Designing a nanobody against the RNA polymerase delta factor

This site on the bacterial RNA polymerase delta factor sets aromatic side chains on β-strands beside a polar, acidic loop. A binder has to cover the rings while making up for the hydrogen bonds that polar groups lose as water is displaced. All structures and outcomes here are a structural model's predictions, plausible but not verified by measurement.

Target sequence: MKYLLFINFNSGLMHNRGYKTLRDVIESIKQLIDDEGLNVKKEKLLNICELKKHLNSQDDYFGQLSNGTWFHIQPQDVFKVIK

Starting nanobody: QVQLQESGGGLVQAGDSLRLSCTTSGSTSSILAVGWFRQAPGEEREFGASIHFNGYTKYADSVKGRFTISRDNAKNTVYLQMNSLKAEDTAVYYCAANTSRGSLRETNADYWGQGTQVTVSS

Predicted starting complex, target first:
């Protein structure tokens, strides 16, 4: 497992999930957008290439959806299992 | 167009507490994180603590448990509460801010204050 995705919902709820690939992180965020009733094409998400470039230079990434939900992506070399 | 102004530095004794303030002004809507770096004489400047606009905080291991970063958005001010100060905390403390979507670090800090001296005598 190489990535931790932290989500802070506009309601104040928070949860963590781990993923093996950045593609899986992006797909989870797209599912979140859909679950929130938002339009994936209208949200300004970085593509996988842009996100890899950002994570290589900046260590982590903070994004925000149009409804105020925050997410945080942290590469995690030492995490193997997410609870 | 963003200015950062530190205050609260001074001379204290080991074991004392001190609170630093960083007030931001100007075109502040692009700022995503504010934090503190410090530089001891003859040393490279090092990360101390940061707070992201969503409330996420990060601390250097050397200050974790002793320093607390907080924010008052109404005053555009970020505070660094420094407890249990040690001689090795003696440094110039710099407020810094970034506009990138990564955690604050020296290489992505777009704005810097002029620094405030903290001296801890034993």
């Amino acid at each position: 497992m190489k990535y931790l995705l932290f989500i802070n919902f506009n309601s104040g709820l928070m949860h963590n999930r781990g993923y093996k690939t950045l593609r899986d992180v992006i797909e989870s965020i797209k599912q979140l957008i859909d679950d929130e009733g938002l339009n994936v094409k209208k949200e300004k998400l970085l593509n996988i290439c842009e996100l890899k470039k950002h994570l290589n230079s900046q260590d982590d990434y903070f994004g925000q959806l149009s409804n105020g939900t925050w997410f945080h992506i942290q590469p995690q070399d030492v995490f193997k299992v997410i609870k | 167009q963003v200015q950062l102004q530190e205050s609260g530095g001074g001379l204290v004794q080991a074991g004392d507490s001190l609170r630093l303030s960083c007030t931001t002004s100007g075109s502040t809507s692009s700022i995503l994180a504010v934090g503190w770096f410090r530089q001891a004489p003859g040393e490279e400047r090092e990360f101390g603590a940061s707070i992201h606009f969503n409330g996420y905080t990060k601390y250097a291991d050397s200050v974790k448990g002793r320093f607390t970063i907080s924010r008052d958005n109404a005053k555009n001010t970020v505070y660094l509460q420094m407890n249990s100060l040690k001689a090795e905390d003696t440094a110039v403390y710099y407020c810094a801010a970034n506009t990138s979507r990564g955690s604050l670090r020296e290489t992505n800090a777009d704005y810097w204050g002029q620094g405030t001296q903290v001296t801890v005598s034993s």

Numbering is sequential along each chain and follows no antibody scheme. Every mutation is in the nanobody, and each candidate is built from and compared with the reference, the best design so far.

1. Q: In CDR3, Arg101 lies against target Tyr61 and Phe62 and pairs with the Phe62 backbone, while Leu104 has no lasting contact. Would Arg101Ser with Leu104Trp tighten or loosen the predicted grip on the target? A: Loosen it. The model finds no reliable placement for this candidate. Losing arginine's long side chain may be responsible, but the added tryptophan could also contribute.

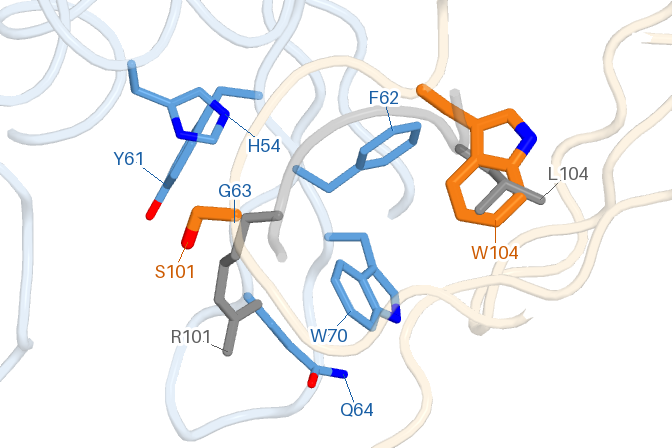
Arg101Ser and Leu104Trp are overlaid on the reference pose near target Tyr61, Phe62 and Trp70, with old side chains gray, new ones orange and target residues blue. In every panel, a dashed line is a polar contact in that particular model; only those that persist from model to model count as bonds in the text.

2. Q: Tyr56 in CDR2 rests on target Phe62 and His72, and Asn108 in CDR3 hydrogen-bonds to target Gln58. Hypothetically, would Tyr56Asn with Asn108Ser make binding worse or better? A: Worse, the model predicts. No dependable binding mode emerges. Both side chains shrink, so either could fall short of its partners.

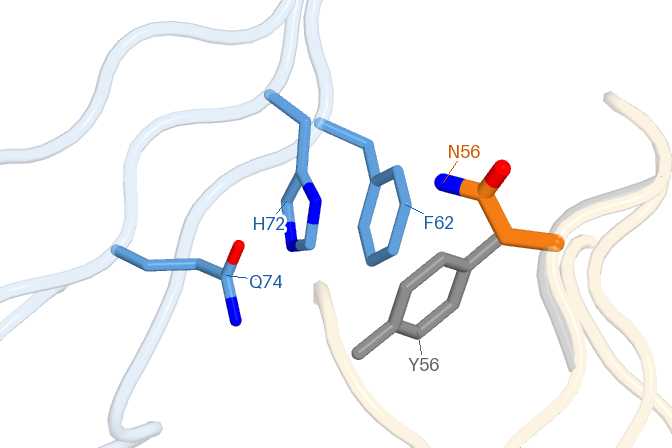
Tyr56Asn is overlaid on the reference pose beside target Phe62, His72 and Gln74.

3. Q: In CDR2, Phe53 grazes target Gln64, while Tyr56 meets target Phe62 and His72. Does Phe53Trp with Tyr56His represent an improvement in predicted binding? A: No, a regression. The candidate's position is uncertain. Histidine may cover the target's rings less well, or tryptophan may be too bulky.

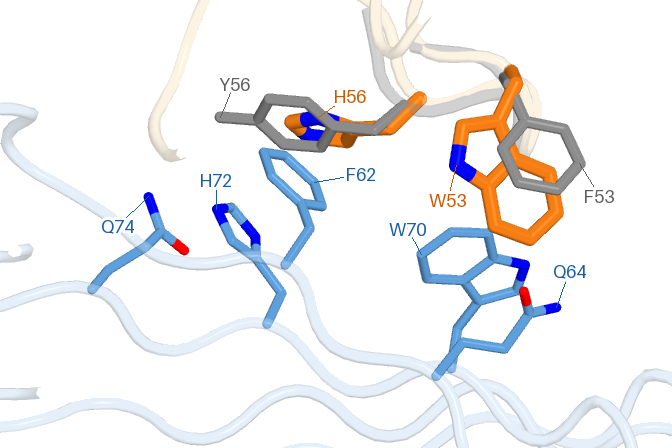
Phe53Trp and Tyr56His are overlaid on the reference pose near target Phe62, Gln64 and His72.

4. Q: Starting from those same contacts, what is the predicted binding outcome of Phe53Met with Tyr56Phe? A: An improvement, and both mutations enter the reference. Phe56 still lies against target Phe62 and His72, while Met53 brushes target Trp70. The tyrosine hydroxyl appears dispensable, although neither mutation can be credited alone.

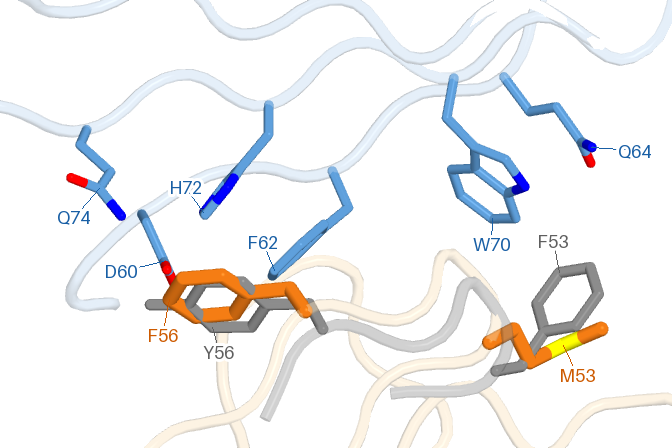
Tyr56Phe and Phe53Met appear with target Phe62, Gln64, Trp70 and His72.

5. Q: Arg105 in CDR3 forms a salt bridge with target Asp59 and hydrogen-bonds to the backbone of target Ser57. Is the nanobody a worse binder than the reference after Arg105Ser? A: No, it is predicted to bind better and becomes the reference. Ser105 has no persistent partner, but the binder's Gly102 gains a backbone hydrogen bond to target Gln58. Removing the long side chain may let CDR3 settle more favorably, outweighing the lost charge pair.

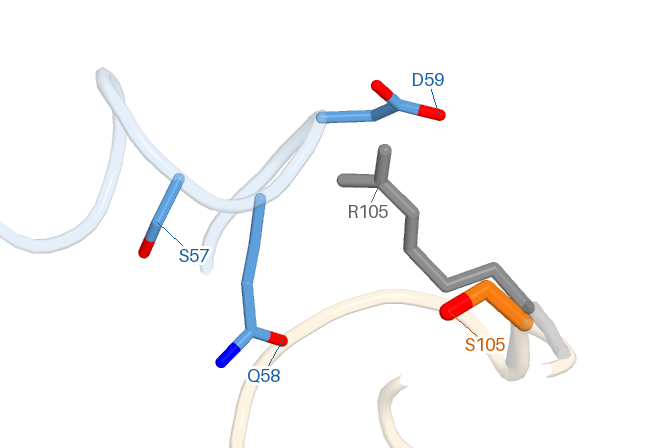
Arg105Ser appears beside target Ser57, Gln58 and Asp59.

6. Q: Leu32 in CDR1 only skims target Trp70. Would Leu32Phe tighten or loosen the modelled grip? A: Loosen it. Phe32 makes fuller contact with that tryptophan, as a larger aromatic side chain might, so the contacts do not explain the decline.

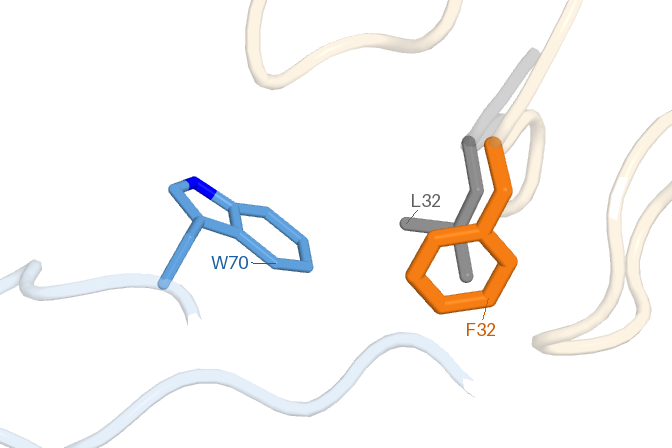
Leu32Phe appears beside target Trp70.

7. Q: The binder's Asn108 hydrogen-bonds to target Gln58. Hypothetically, would Asn108Leu make binding worse or better? A: Much worse, by prediction. The model cannot settle on a complex. Leucine is close to asparagine in size, but its side chain cannot hydrogen-bond, which suggests that polarity matters here.

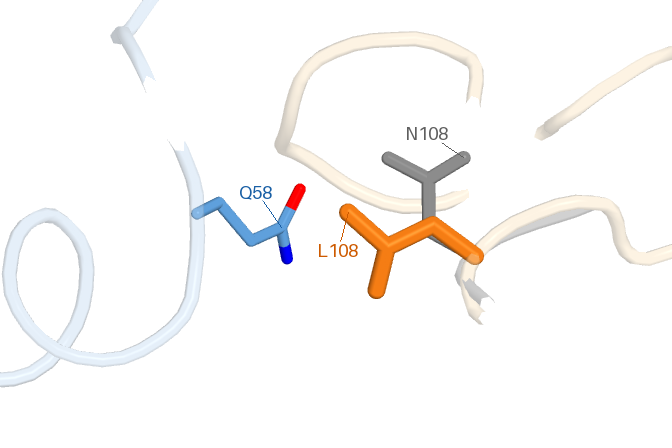
Asn108Leu is overlaid on the reference pose beside target Gln58.

8. Q: His52 in CDR2 sits against target Phe62 and Trp70. Does the His52Ile candidate represent an improvement in computed binding? A: No, a large regression. No trustworthy arrangement is found. Histidine's flat ring probably fits against these aromatics in a way that branched isoleucine cannot.

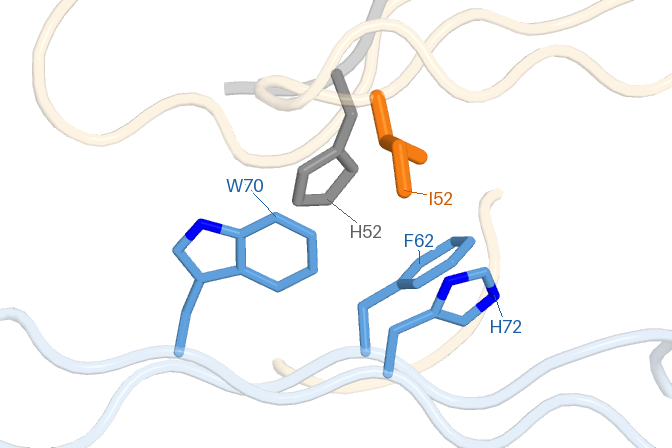
His52Ile appears with target Phe62, Trp70 and His72.

9. Q: His52 touches target Phe62 and Trp70, and Ser103 in CDR3 hydrogen-bonds to target Asp60 through its backbone and side chain. What is the predicted outcome of His52Pro with Ser103Met? A: A large reduction in binding. The new contacts cannot be read reliably. Proline may distort CDR2 and methionine lacks serine's hydroxyl, so either could be responsible.

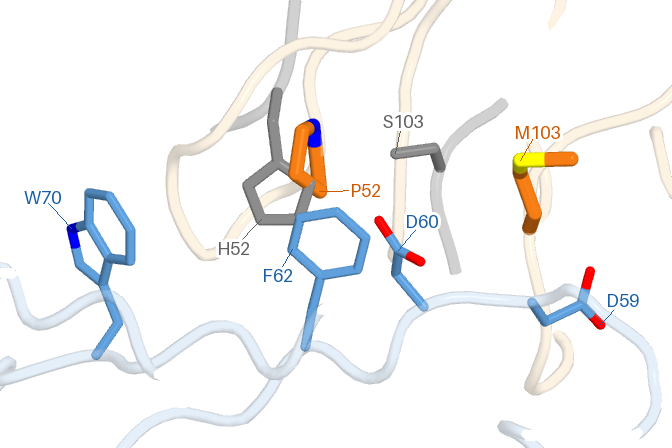
His52Pro and Ser103Met appear with target Asp60, Phe62 and Trp70.

10. Q: Asn54 in CDR2 leans on target Phe62 and Trp70. Is the nanobody a worse binder than the reference after Asn54Ser? A: No, it is expected to bind better, and the mutation is kept. Ser54 retains the contact with target Trp70, which the binder's Arg101 now reaches too. The smaller residue may let CDR2 and CDR3 close around that ring together.

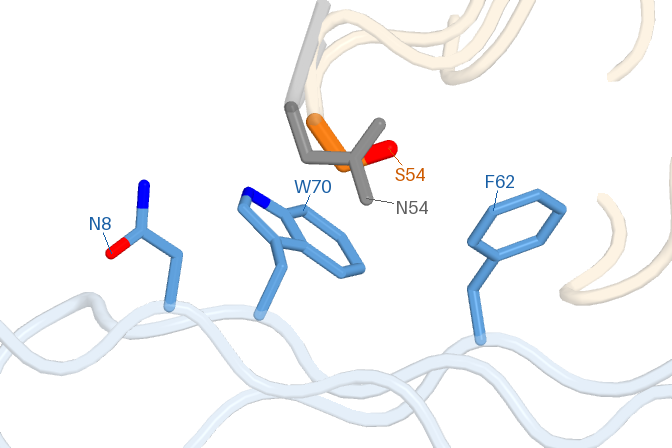
Asn54Ser appears with target Asn8, Phe62 and Trp70.

11. Q: Arg101 now lies along target Tyr61, Phe62 and Trp70 and hydrogen-bonds to the Phe62 backbone. Would Arg101Gln tighten or loosen the predicted grip? A: Loosen it greatly. Gln101 keeps the backbone bonds and both touches and hydrogen-bonds to target Tyr61, but no longer covers the other rings. The binder's Met53 loses target Trp70, while its Ser54 gains a backbone hydrogen bond to target Asn8. The added polar contacts apparently cannot replace the lost packing.

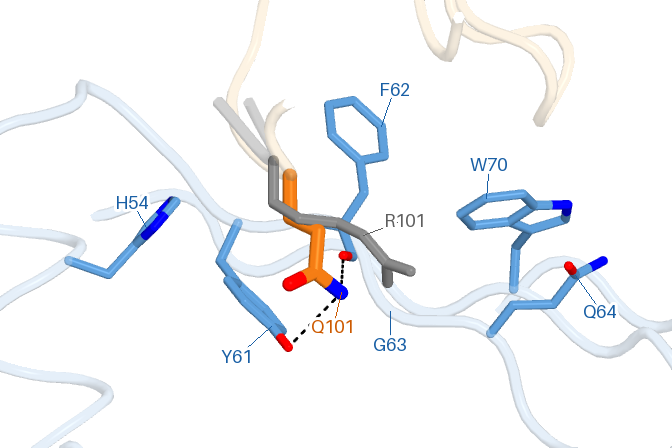
Arg101Gln appears with target Tyr61, Phe62 and Trp70.

12. Q: Ser54 touches target Trp70, and Arg101 spans target Tyr61, Phe62 and Trp70. Hypothetically, would Ser54Trp with Arg101Phe make binding worse or better? A: Far worse in the model. The candidate has no well-defined placement. An aromatic patch might seem to invite more rings, but either rigid replacement may crowd it.

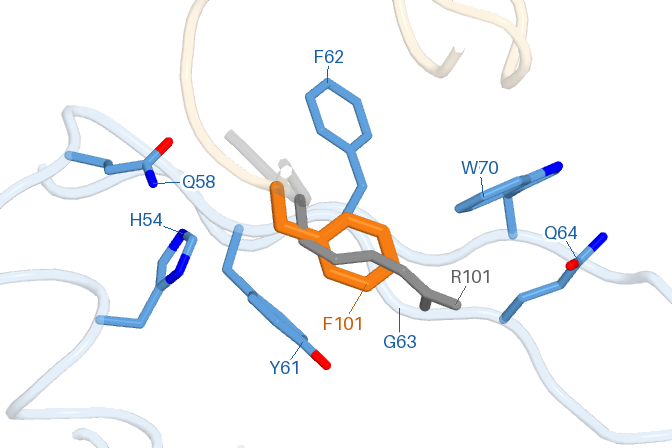
Arg101Phe is overlaid on the reference pose near target Tyr61, Phe62 and Trp70.

13. Q: The reference retains the hydrogen bond from Asn108 to target Gln58. Does Asn108Arg represent an improvement in predicted binding? A: No, a severe regression. No convincing complex results. Arginine can donate hydrogen bonds, so polarity alone seems insufficient, and asparagine's short reach or neutral amide probably matters too.

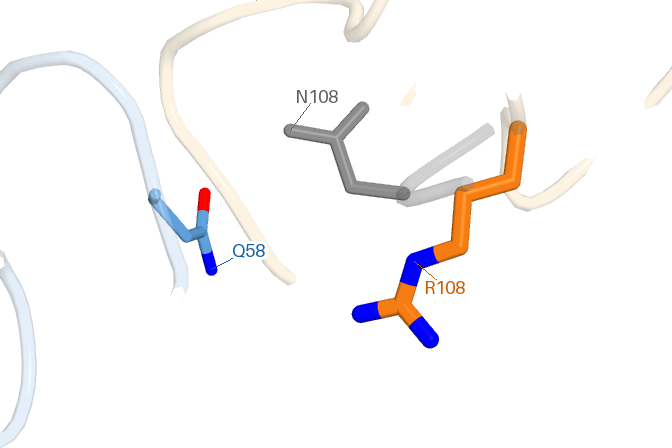
Asn108Arg is overlaid on the reference pose beside target Gln58.

14. Q: Besides covering the target's rings, Arg101 pairs its backbone with that of target Phe62. What is the computed binding outcome of Arg101Pro? A: A steep reduction. The binding geometry is unresolved. Proline lacks both arginine's reach and a backbone NH, so it could disrupt packing and pairing alike.

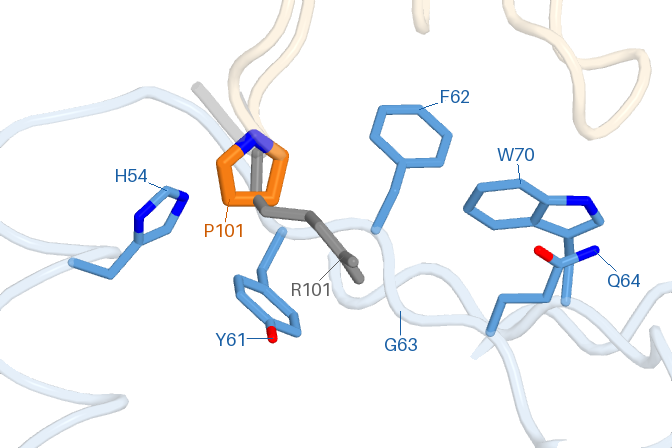
Arg101Pro appears with target Tyr61, Phe62 and Trp70.

15. Q: Arg101 contacts target Tyr61, Phe62 and Trp70, while Asn108 bonds to target Gln58. Is the nanobody a worse binder than the reference after Arg101Ser with Asn108Phe? A: Yes, it is predicted to bind far worse. The model cannot place it with confidence. Both positions suffer when mutated alone in other candidates, so both changes plausibly contribute.

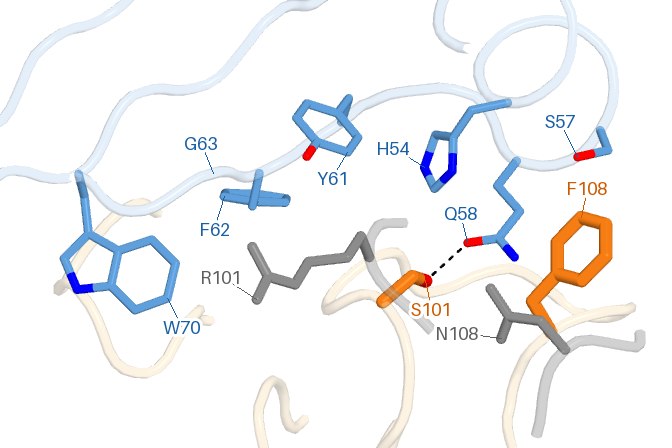
Arg101Ser and Asn108Phe appear with target Gln58, Tyr61, Phe62 and Trp70.

16. Q: Phe56 in CDR2 presses against target Phe62 and His72. Would Phe56Met tighten or loosen the expected grip? A: Loosen it. Met56 touches the same partners, so the contacts alone do not explain the loss. A flexible chain may match these rings less well than a flat face does.

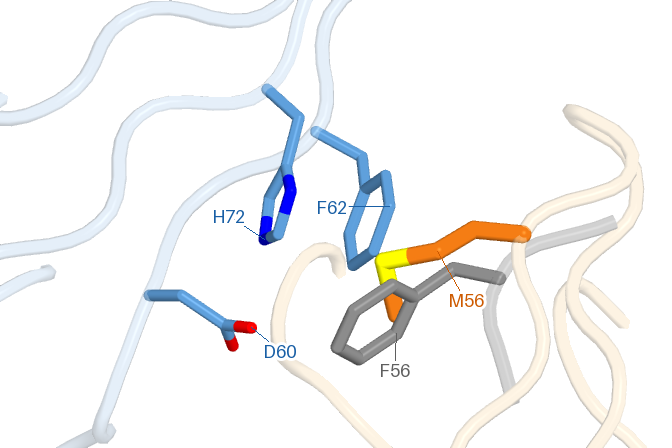
Phe56Met appears with target Asp60, Phe62 and His72.

17. Q: Gly102 in CDR3 makes a backbone hydrogen bond to target Gln58. Hypothetically, would Gly102Ile make binding worse or better? A: Much worse, according to the model. No clear bound arrangement remains. Glycine needs little room and allows unusual backbone angles, and isoleucine may spoil either advantage.

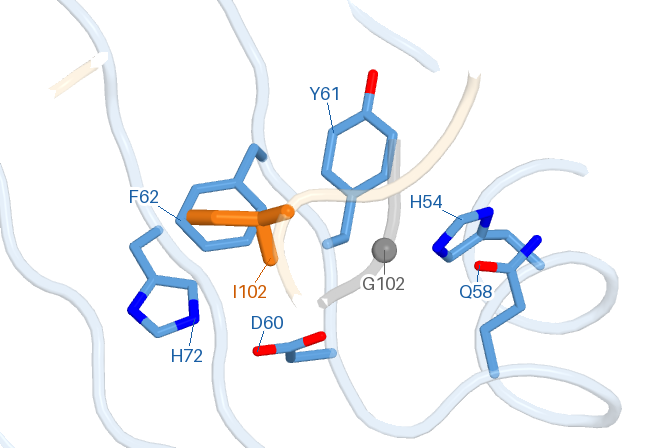
Gly102Ile is overlaid on the reference pose near target Gln58, Asp60 and Tyr61.

18. Q: Ser103 hydrogen-bonds to target Asp60 through its backbone and hydroxyl. Does Ser103Lys represent an improvement in modelled binding? A: No, a large regression. Lys103 rests against the aspartate without those bonds or a salt bridge, and the binder's Asn108 loses its bond to target Gln58. Hydrogen-bond geometry seems to matter more here than opposite charge.

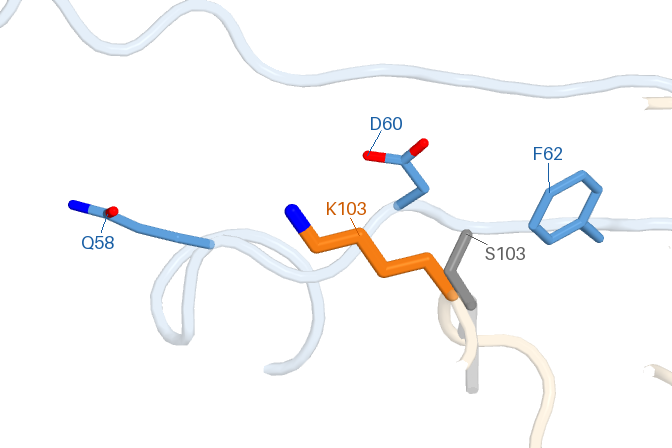
Ser103Lys appears with target Gln58, Asp60 and Phe62.

19. Q: The ring of Phe56 lies on target Phe62 and His72. What is the predicted binding outcome of Phe56Gly? A: A large reduction. The candidate finds no reliable position. Removing the side chain probably uncovers those rings and may also make CDR2 more flexible.

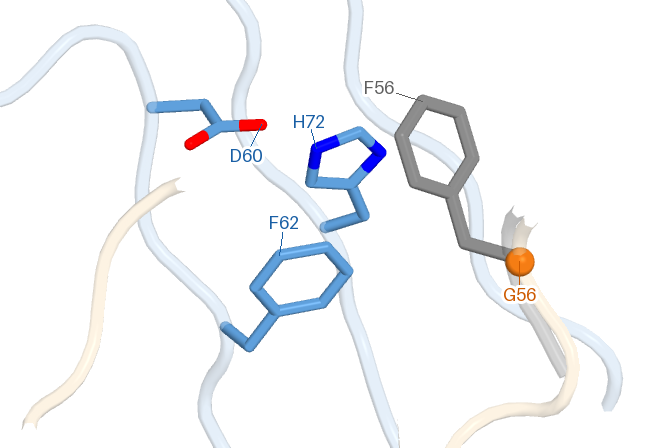
Phe56Gly is overlaid on the reference pose near target Asp60, Phe62 and His72.

The best design overall is candidate 10, which carries Phe53Met, Asn54Ser, Tyr56Phe and Arg105Ser. It is predicted to bind far better than the starting nanobody, with moderate confidence in the modelled interface.

Final sequence: QVQLQESGGGLVQAGDSLRLSCTTSGSTSSILAVGWFRQAPGEEREFGASIHMSGFTKYADSVKGRFTISRDNAKNTVYLQMNSLKAEDTAVYYCAANTSRGSLSETNADYWGQGTQVTVSS

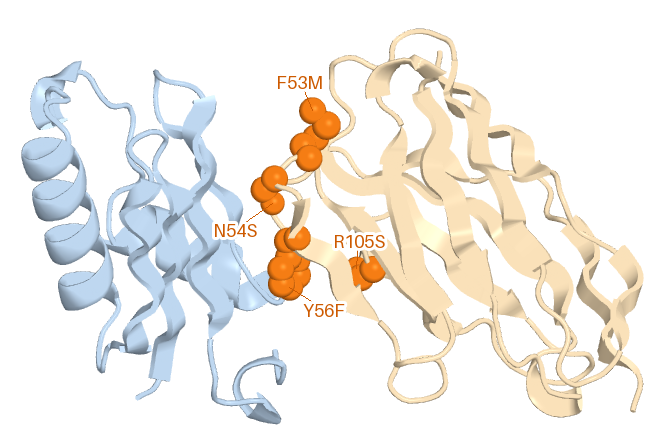
The whole final complex shows the target in pale blue, the binder in pale orange and the side chains that differ from the start as orange spheres.

Against the target's Tyr61, Phe62, Trp70 and His72, the predictions favor a binder with flat rings at His52 and Phe56, a small residue at Ser54, and the long side chain of Arg101, whose backbone also pairs with the target strand. The binder's Met53 adds contact with target Trp70, although its own contribution is never isolated.

Along the target's polar loop, they favor compact hydrogen-bonding residues: Gly102 and Asn108 facing target Gln58, and Ser103 facing target Asp60. At binder position 105, serine is preferred even to a salt-bridging arginine. The binder's Ser100 also bonds to target Gln58 and its Lys58 forms a salt bridge with target Asp59, but neither is tested by mutation.

The predictions argue against replacing the binder's His52 or Arg101, removing the ring at 56, putting phenylalanine at 32, or enlarging 102, 103 or 108. At this site, close fit appears to count for more than added bulk or charge.